# Minibinder design against a bacterial flavin reductase-like domain-containing protein

Target sequence: MSPVAAGDLRRVAGRFPTGVTVVTATAAGRPCGLTVSSFTSVSLEPPLVLVCIARTARAYACFEAAQKFAVNVLADDQEAVARLFASLSEDKFRGLAYRPSPAGHPLLEGVHAWLDCETAARYEAGTHTVYLARVTDLGAGSGRPLLFYRSAYARLGGVAPR

Starting binder: HEMTLEEIAELVADRFLRRLRSSPDPSFEDRLRRSSPRSPNLAIADRLYRAFEEEMRELGEDPDATFDADDFDLDDMQEMFQIFERLVYERLRR

Structure prediction before any mutation:
Amino acid sequence: MSPVAAGDLRRVAGRFPTGVTVVTATAAGRPCGLTVSSFTSVSLEPPLVLVCIARTARAYACFEAAQKFAVNVLADDQEAVARLFASLSEDKFRGLAYRPSPAGHPLLEGVHAWLDCETAARYEAGTHTVYLARVTDLGAGSGRPLLFYRSAYARLGGVAPR
Amino acid sequence: HEMTLEEIAELVADRFLRRLRSSPDPSFEDRLRRSSPRSPNLAIADRLYRAFEEEMRELGEDPDATFDADDFDLDDMQEMFQIFERLVYERLRR
């Protein structure tokens, strides 16, 4: 049997739609953030989630140093925010509305939901590090979530009035 | 053979820059030149990413393309976009 080609895995895995998050933290007194789609709820008791962060991401060192972060689940009117946190900008927070979470991490205004997290374990897994984290606080906003599917940002379409 | 994310991003950047030379947008170009990869504003990042997405799609529709523009996950798109950004800013600063 031939080994699984990276291109085939990429194509097949892309058939699984996701939400979109911006993961934020504060390290050395400065905020950092990165757009991430690899968020998963793991357990309710204890309350665990995970995110996967590419080790080549500029923000990676921030998450390694902080070992705490917030997950900002983006609303469907926040595509521009997702694109900003995907960019090279080193000052992504200038001119952006946000407030500190209970644990002191940036919470972006208008998000669909948010979670404060403390890293409980980390696993280096190929190109990424998996952060398994305990949820210490959370909240829900209104609106509808931003989606990502097959290389594009997307919105919920099938629940809208006809 | 299969192109790397860097090779794809370089082709996309070259394509975008050629399009910009043949169909200039002075208002947008001025804003890009005054911006830098260190500090683009929200509107510039959004518009530049949308341009990147369009060039990716068009390049992937080429019959000779060795990749499908719809196959990349968010991390791949982010990596390619940042290479694209770097190249665009470097070329426009000259």

All structures and binding outcomes here are predictions, with no experimental measurements behind them.

## Round 1

Four binder residues were edited: proline 40 to arginine, phenylalanine 72 to leucine, leucine 74 to serine and glutamine 82 to leucine. On the target, Pro40 had touched Ser89, Phe72 Arg10 and Ser151, and Leu74 Val20, Thr35, Ser37 and Phe148. Gln82 had hydrogen-bonded to the backbone of the target's Ala86 and Ser87.

The variant probably bound far worse. Ser74 hydrogen-bonded to the target's Ser37 but gave up Val20 and Thr35, and Leu82 could not replace glutamine's bonds. Either loss may have contributed.

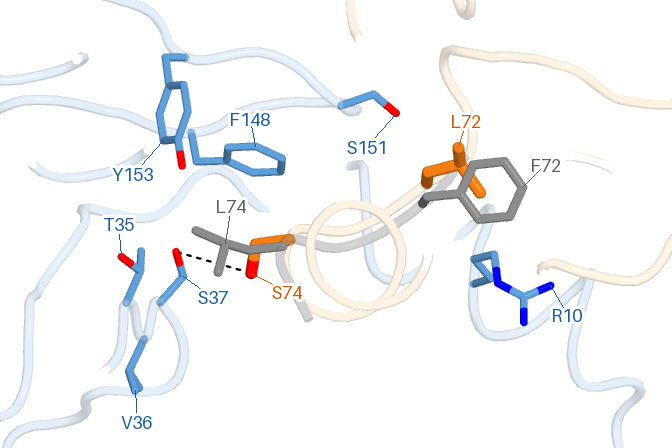
Leucine 74 to serine and phenylalanine 72 to leucine near target Arg10, Ser37 and Phe148, with old side chains gray, new ones orange and target residues blue. In every panel, a dashed line is a polar contact in that particular model; a bond that most other predictions lack is treated as absent in the text.

## Round 2

The edits were glutamate 2 to aspartate, aspartate 46 to glutamate, aspartate 70 to tyrosine and aspartate 75 to asparagine. Glu2 had only grazed the target. Asp46 and Asp70 had formed salt bridges with its Arg83 and Arg150, and Asp75 a hydrogen bond with its His128.

This set likely disfavored complex formation strongly. Glu46 kept its bridge, but Tyr70 lost both its bridge and a backbone bond to target Ser151, and Asn75 lost the histidine bond. Removing two acids with basic or polar partners was a plausible cause.

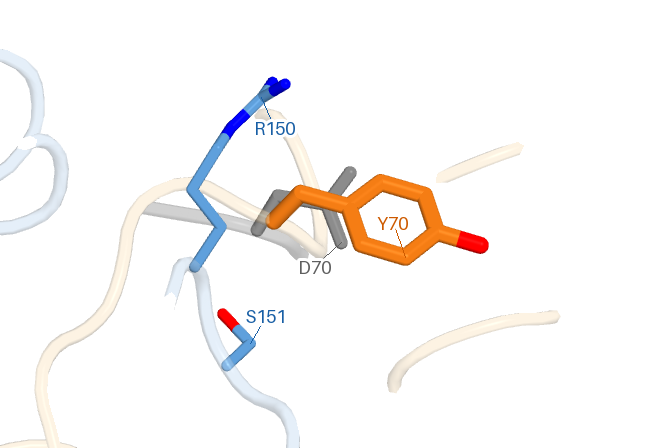
Aspartate 70 to tyrosine beside target Arg150 and Ser151.

## Round 3

This round changed serine 39 to methionine, glutamate 53 to threonine, aspartate 76 to glutamate and glutamine 78 to phenylalanine. Ser39 had made little contact. Glu53 and Asp76 had paired with the target's Arg83 and Arg10, and Gln78 had bonded to its Thr35 backbone.

Modeling suggested that the binder lost much of its affinity, and no reliable pose emerged. Threonine cannot form a salt bridge, nor phenylalanine glutamine's hydrogen bond, but the cause remained uncertain.

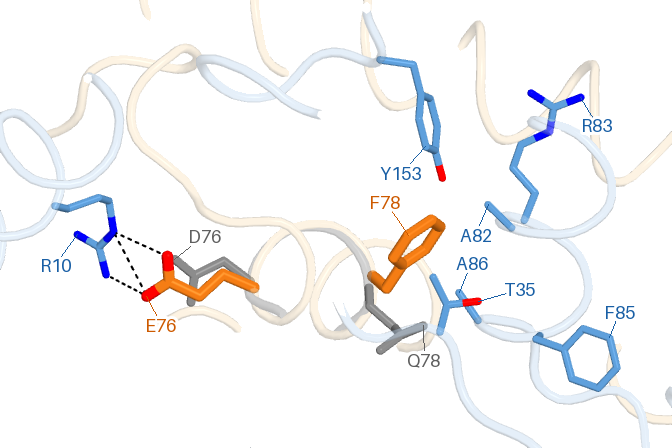
Glutamine 78 to phenylalanine and aspartate 76 to glutamate, with target Arg10, Thr35 and Ala86.

## Round 4

The edits were glutamate 2 to aspartate, phenylalanine 81 to leucine and glutamine 82 to tyrosine. Glu2 was peripheral, while Phe81 had rested on the target's Ala86 and Ser87, whose backbone Gln82 bonded.

Grafting these onto the current lead, still the starting binder, was predicted to loosen its grip greatly. Leu81 reached only Ala86, and Tyr82 lay against the target's Arg58 and Leu88 without the backbone bonds. The binder's fourth helix probably fitted this stretch less well.

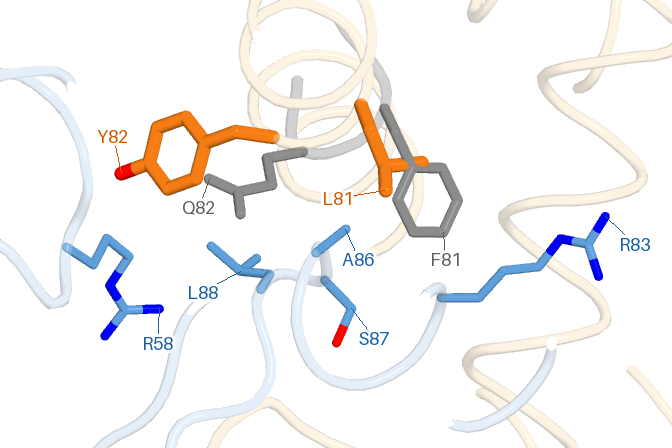
Glutamine 82 to tyrosine and phenylalanine 81 to leucine, with target Arg58, Ala86, Ser87 and Leu88.

## Round 5

Three conservative edits were tried: isoleucine 44 to leucine, phenylalanine 72 to tyrosine and aspartate 76 to glutamate. Ile44 had no lasting target contact. Phe72 and Asp76 had both met the target's Arg10, the latter through a salt bridge.

The predicted call was enhanced binding, and all three entered the current lead. The contacts stayed the same, so they did not explain the gain. Glutamate's longer reach may have suited Arg10, but no edit was isolated.

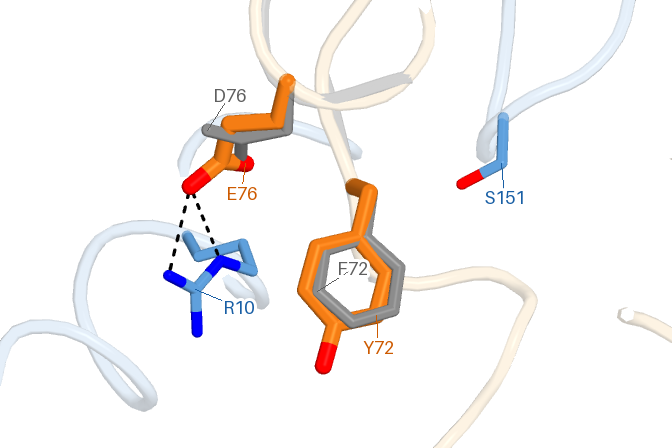
Phenylalanine 72 to tyrosine and aspartate 76 to glutamate near target Arg10 and Ser151.

## Round 6

The edits were aspartate 46 to histidine, glutamate 76 to isoleucine and glutamine 82 to methionine. The acids had paired with the target's Arg83 and Arg10, and Gln82 with its backbone at Ala86 and Ser87.

With these in place, the binder was expected to bind much more loosely. Both salt bridges and the glutamine's bonds disappeared. New contacts from the binder's N-terminus to the target's Arg10 and Arg11 apparently did not compensate.

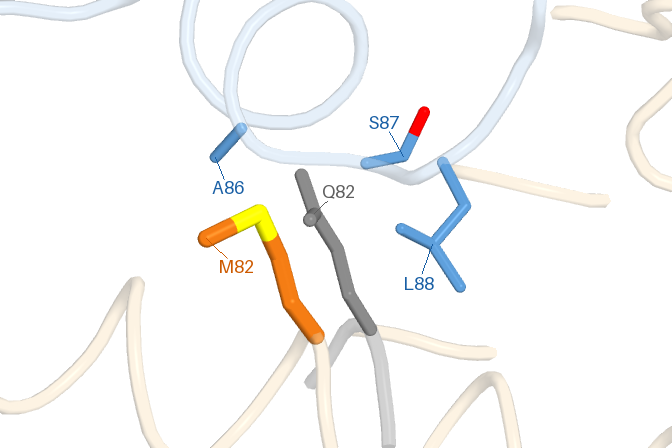
Glutamine 82 to methionine beside target Ala86, Ser87 and Leu88.

## Round 7

The only edit was arginine 38 to glutamate, in a binder loop. In the current lead, Arg38 had just brushed the target's Glu90.

The variant probably bound about equally and was not kept. Glu38 sat near the like charge of Glu90, which seemingly cost little, perhaps because a loop side chain can move aside.

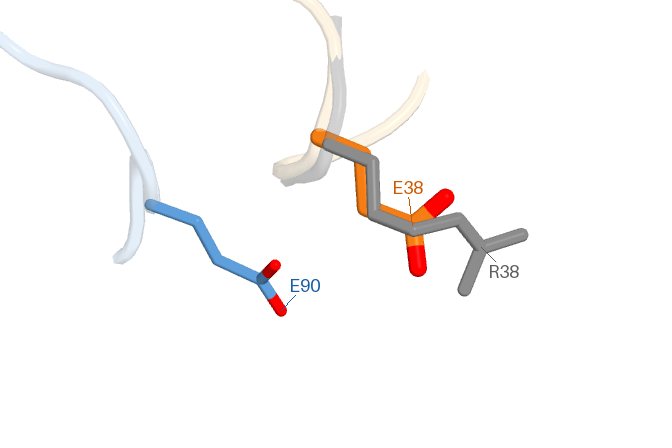
Arginine 38 to glutamate near target Glu90.

## Round 8

This round changed alanine 69 to glutamate, aspartate 75 to glutamate, methionine 77 to leucine and glutamate 85 to aspartate. Ala69 and Met77 had contacted the target's Ser151, Asp75 its His128, and Glu85 its Ser87 and Leu88.

Together they likely disfavored complex formation by a wide margin. The first three positions kept their partners, and Leu77 added target Phe148. Asp85 made only faint contact, and the binder's Pro37 lost contacts with target Leu88 and Glu90. The nearby loop may have shifted, but no single cause stood out.

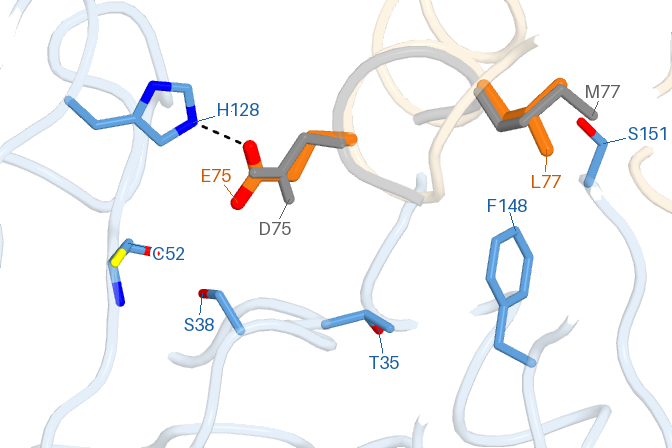
Aspartate 75 to glutamate and methionine 77 to leucine, with target His128, Phe148 and Ser151.

## Round 9

The edits were arginine 38 to aspartate, alanine 45 to proline, tyrosine 72 to glutamine and glutamate 85 to isoleucine. On the target, Arg38 had skimmed Glu90, Ala45 had touched Leu84, Tyr72 Arg10 and Ser151, and Glu85 Ser87 and Leu88.

Modeling suggested a large loss of affinity and could not place the binder with confidence. Proline may have disrupted the third helix, and losing the ring at 72 may also have mattered.

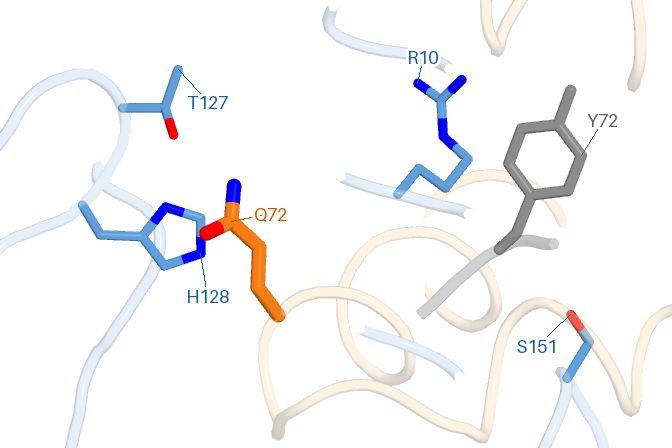
Tyrosine 72 to glutamine, laid onto the earlier design's pose, near target Arg10 and Ser151.

## Round 10

One loop edit was tried, proline 40 to leucine. Pro40 had lain against the target's Ser89.

Grafting it on was predicted to improve the grip, and the variant became the current lead. Leu40 kept that contact and added a hydrogen bond from its backbone to Ser89, while the binder's Pro37 gained contact with target Glu90. Proline lacks a backbone NH, so freeing one probably helped. Arg40 had made the same bond in round 1, where the other edits may have masked any benefit.

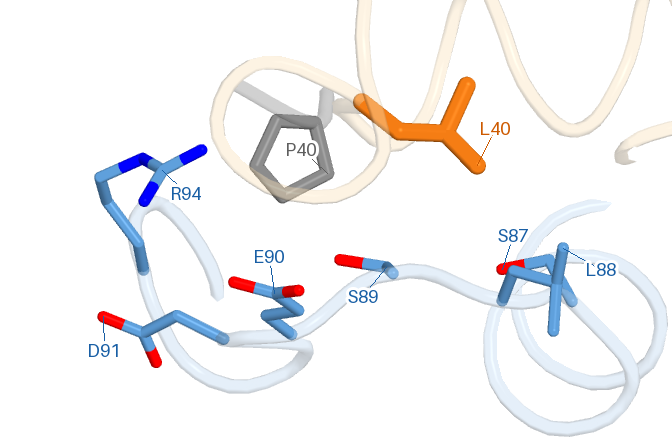
Proline 40 to leucine beside target Leu88, Ser89 and Glu90.

## Round 11

The edits were leucine 40 to isoleucine, leucine 42 to tyrosine, aspartate 46 to tryptophan and tyrosine 49 to glutamine. On the target, Leu40 had bonded to Ser89, and Leu42 had nestled among Ala80, Val81, Leu84 and Leu96. Asp46 had paired with Arg83, and Tyr49 had covered Arg83 and Tyr153.

The prediction was sharply reduced binding. Ile40 lost the backbone bond, Tyr42 hardly reached the hydrophobic patch, and Trp46 gave up the salt bridge, although Gln49 hydrogen-bonded to Arg83. The bulky rings may have kept the third helix from seating.

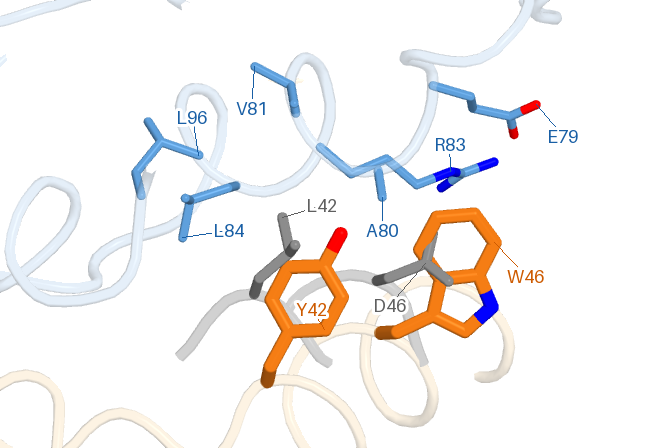
Leucine 42 to tyrosine and aspartate 46 to tryptophan, with target Ala80, Val81, Arg83, Leu84 and Leu96.

## Round 12

This round changed arginine 38 to glutamate, aspartate 70 to glutamate, glutamate 85 to serine and arginine 86 to valine. In the current lead, Arg38 had paired with target Glu90, and Asp70 had contacted Arg150 and Ser151 without a salt bridge. Glu85 had bonded to the target's Leu88 backbone, and Arg86 had grazed that leucine.

The binder was expected to bind more tightly, and all four edits were carried forward. Glu70 formed a salt bridge with Arg150, Glu38 bonded backbone to backbone with Glu90, and Ser85 and Val86 scarcely touched Leu88. These new bonds may have helped, though the credit could not be assigned.

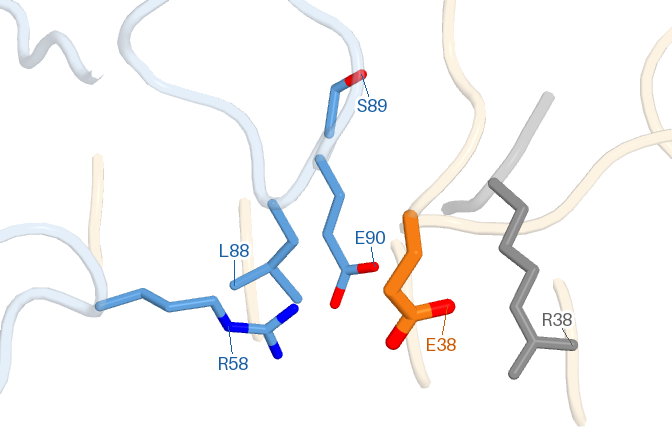
Arginine 38 to glutamate near target Arg58, Ser89 and Glu90, with the old binder laid onto the new pose.

## Round 13

The edits were glutamate 38 to arginine, tyrosine 72 to phenylalanine and aspartate 73 to glycine. Glu38 had bonded to the target's Glu90 backbone, Tyr72 had met its Arg10 and Ser151, and Asp73 had skimmed its Phe148.

The variant probably bound about as well and was set aside. Arg38 kept the backbone bond and paired with Glu90, but also approached the target's positive Arg58, so the charge effects may have canceled. The other contacts held.

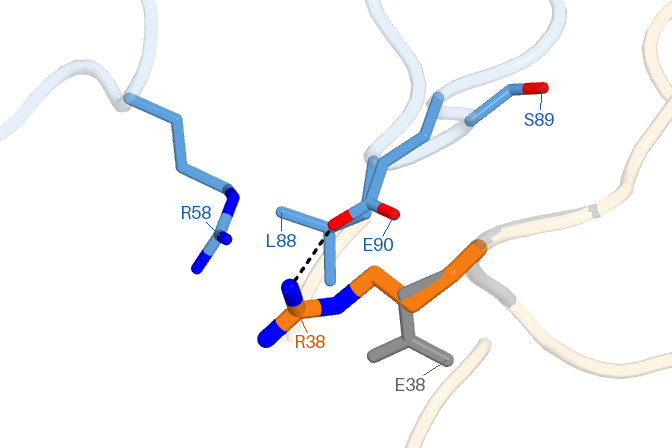
Glutamate 38 to arginine, with target Arg58 and Glu90.

## Round 14

Tyrosine 72 to phenylalanine was tried alone. Tyr72 had leaned on the target's Arg10 and bonded to Ser151 through its own backbone.

The edit likely left complex formation unaffected, and the current lead stood. Phe72 kept both contacts, suggesting that the hydroxyl added little.

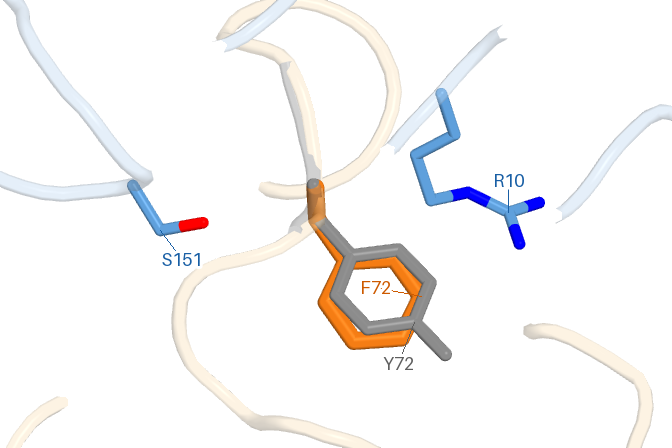
Tyrosine 72 to phenylalanine beside target Arg10 and Ser151.

## Round 15

The edits were glutamate 70 to aspartate, tyrosine 72 to phenylalanine and aspartate 73 to glycine. Glu70 had paired with the target's Arg150, Tyr72 had touched its Arg10 and Ser151, and Asp73 had grazed its Phe148.

Modeling suggested that the binder retained its affinity, and the edits were not kept. Asp70 preserved the salt bridge, so charge seemed to matter more than length there.

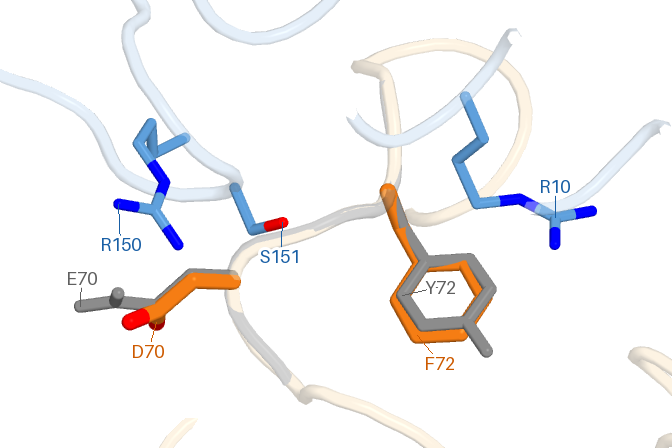
Tyrosine 72 to phenylalanine and glutamate 70 to aspartate, with target Arg10, Arg150 and Ser151.

## The best design

The round 12 design, which accumulated the edits of rounds 5, 10 and 12, was the best overall. It had a confidently modeled interface and was predicted to bind far better than the start.

Final binder: HEMTLEEIAELVADRFLRRLRSSPDPSFEDRLRRSSPESLNLALADRLYRAFEEEMRELGEDPDATFDAEDYDLDEMQEMFQIFSVLVYERLRR

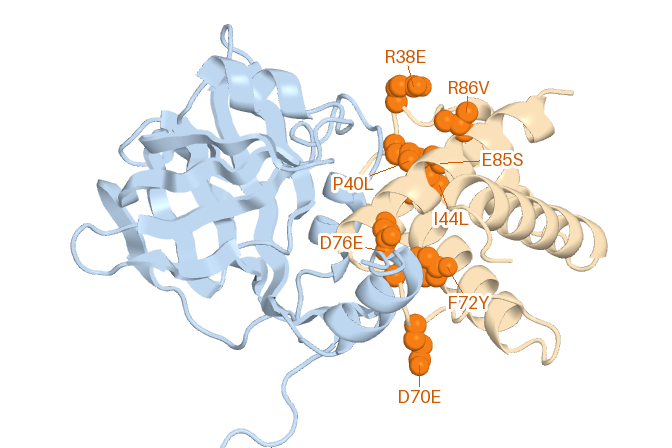
The final complex, with the target pale blue, the binder pale orange and side chains that differ from the start as orange spheres.

## What the target wants

The predictions favored acids facing the target's arginines: binder positions 46 and 53 at Arg83, 68 and 70 at Arg150, and 76 at Arg10. They favored leucine at binder positions 42 and 74 for the patches around target Leu84 and Phe148, and aromatic rings at 49, 72 and 81.

Hydrogen bonds completed the modeled interface. The binder's Gln78 and Gln82 reached the target backbone at Thr35 and Ala86, and its Asp75 reached His128. Binder backbone at 37 to 40 held target Ser89 and Glu90, and at 69 to 72 held Ser151. Leucine over proline at 40 was the only gain isolated to one edit, while position 38 accepted either charge.

The predictions argued against neutralizing the paired acids, replacing the two glutamines, shrinking Leu74, putting bulky rings at 42 and 46, or placing proline in the third helix. Each was tested only alongside other edits, so its individual cost remained uncertain.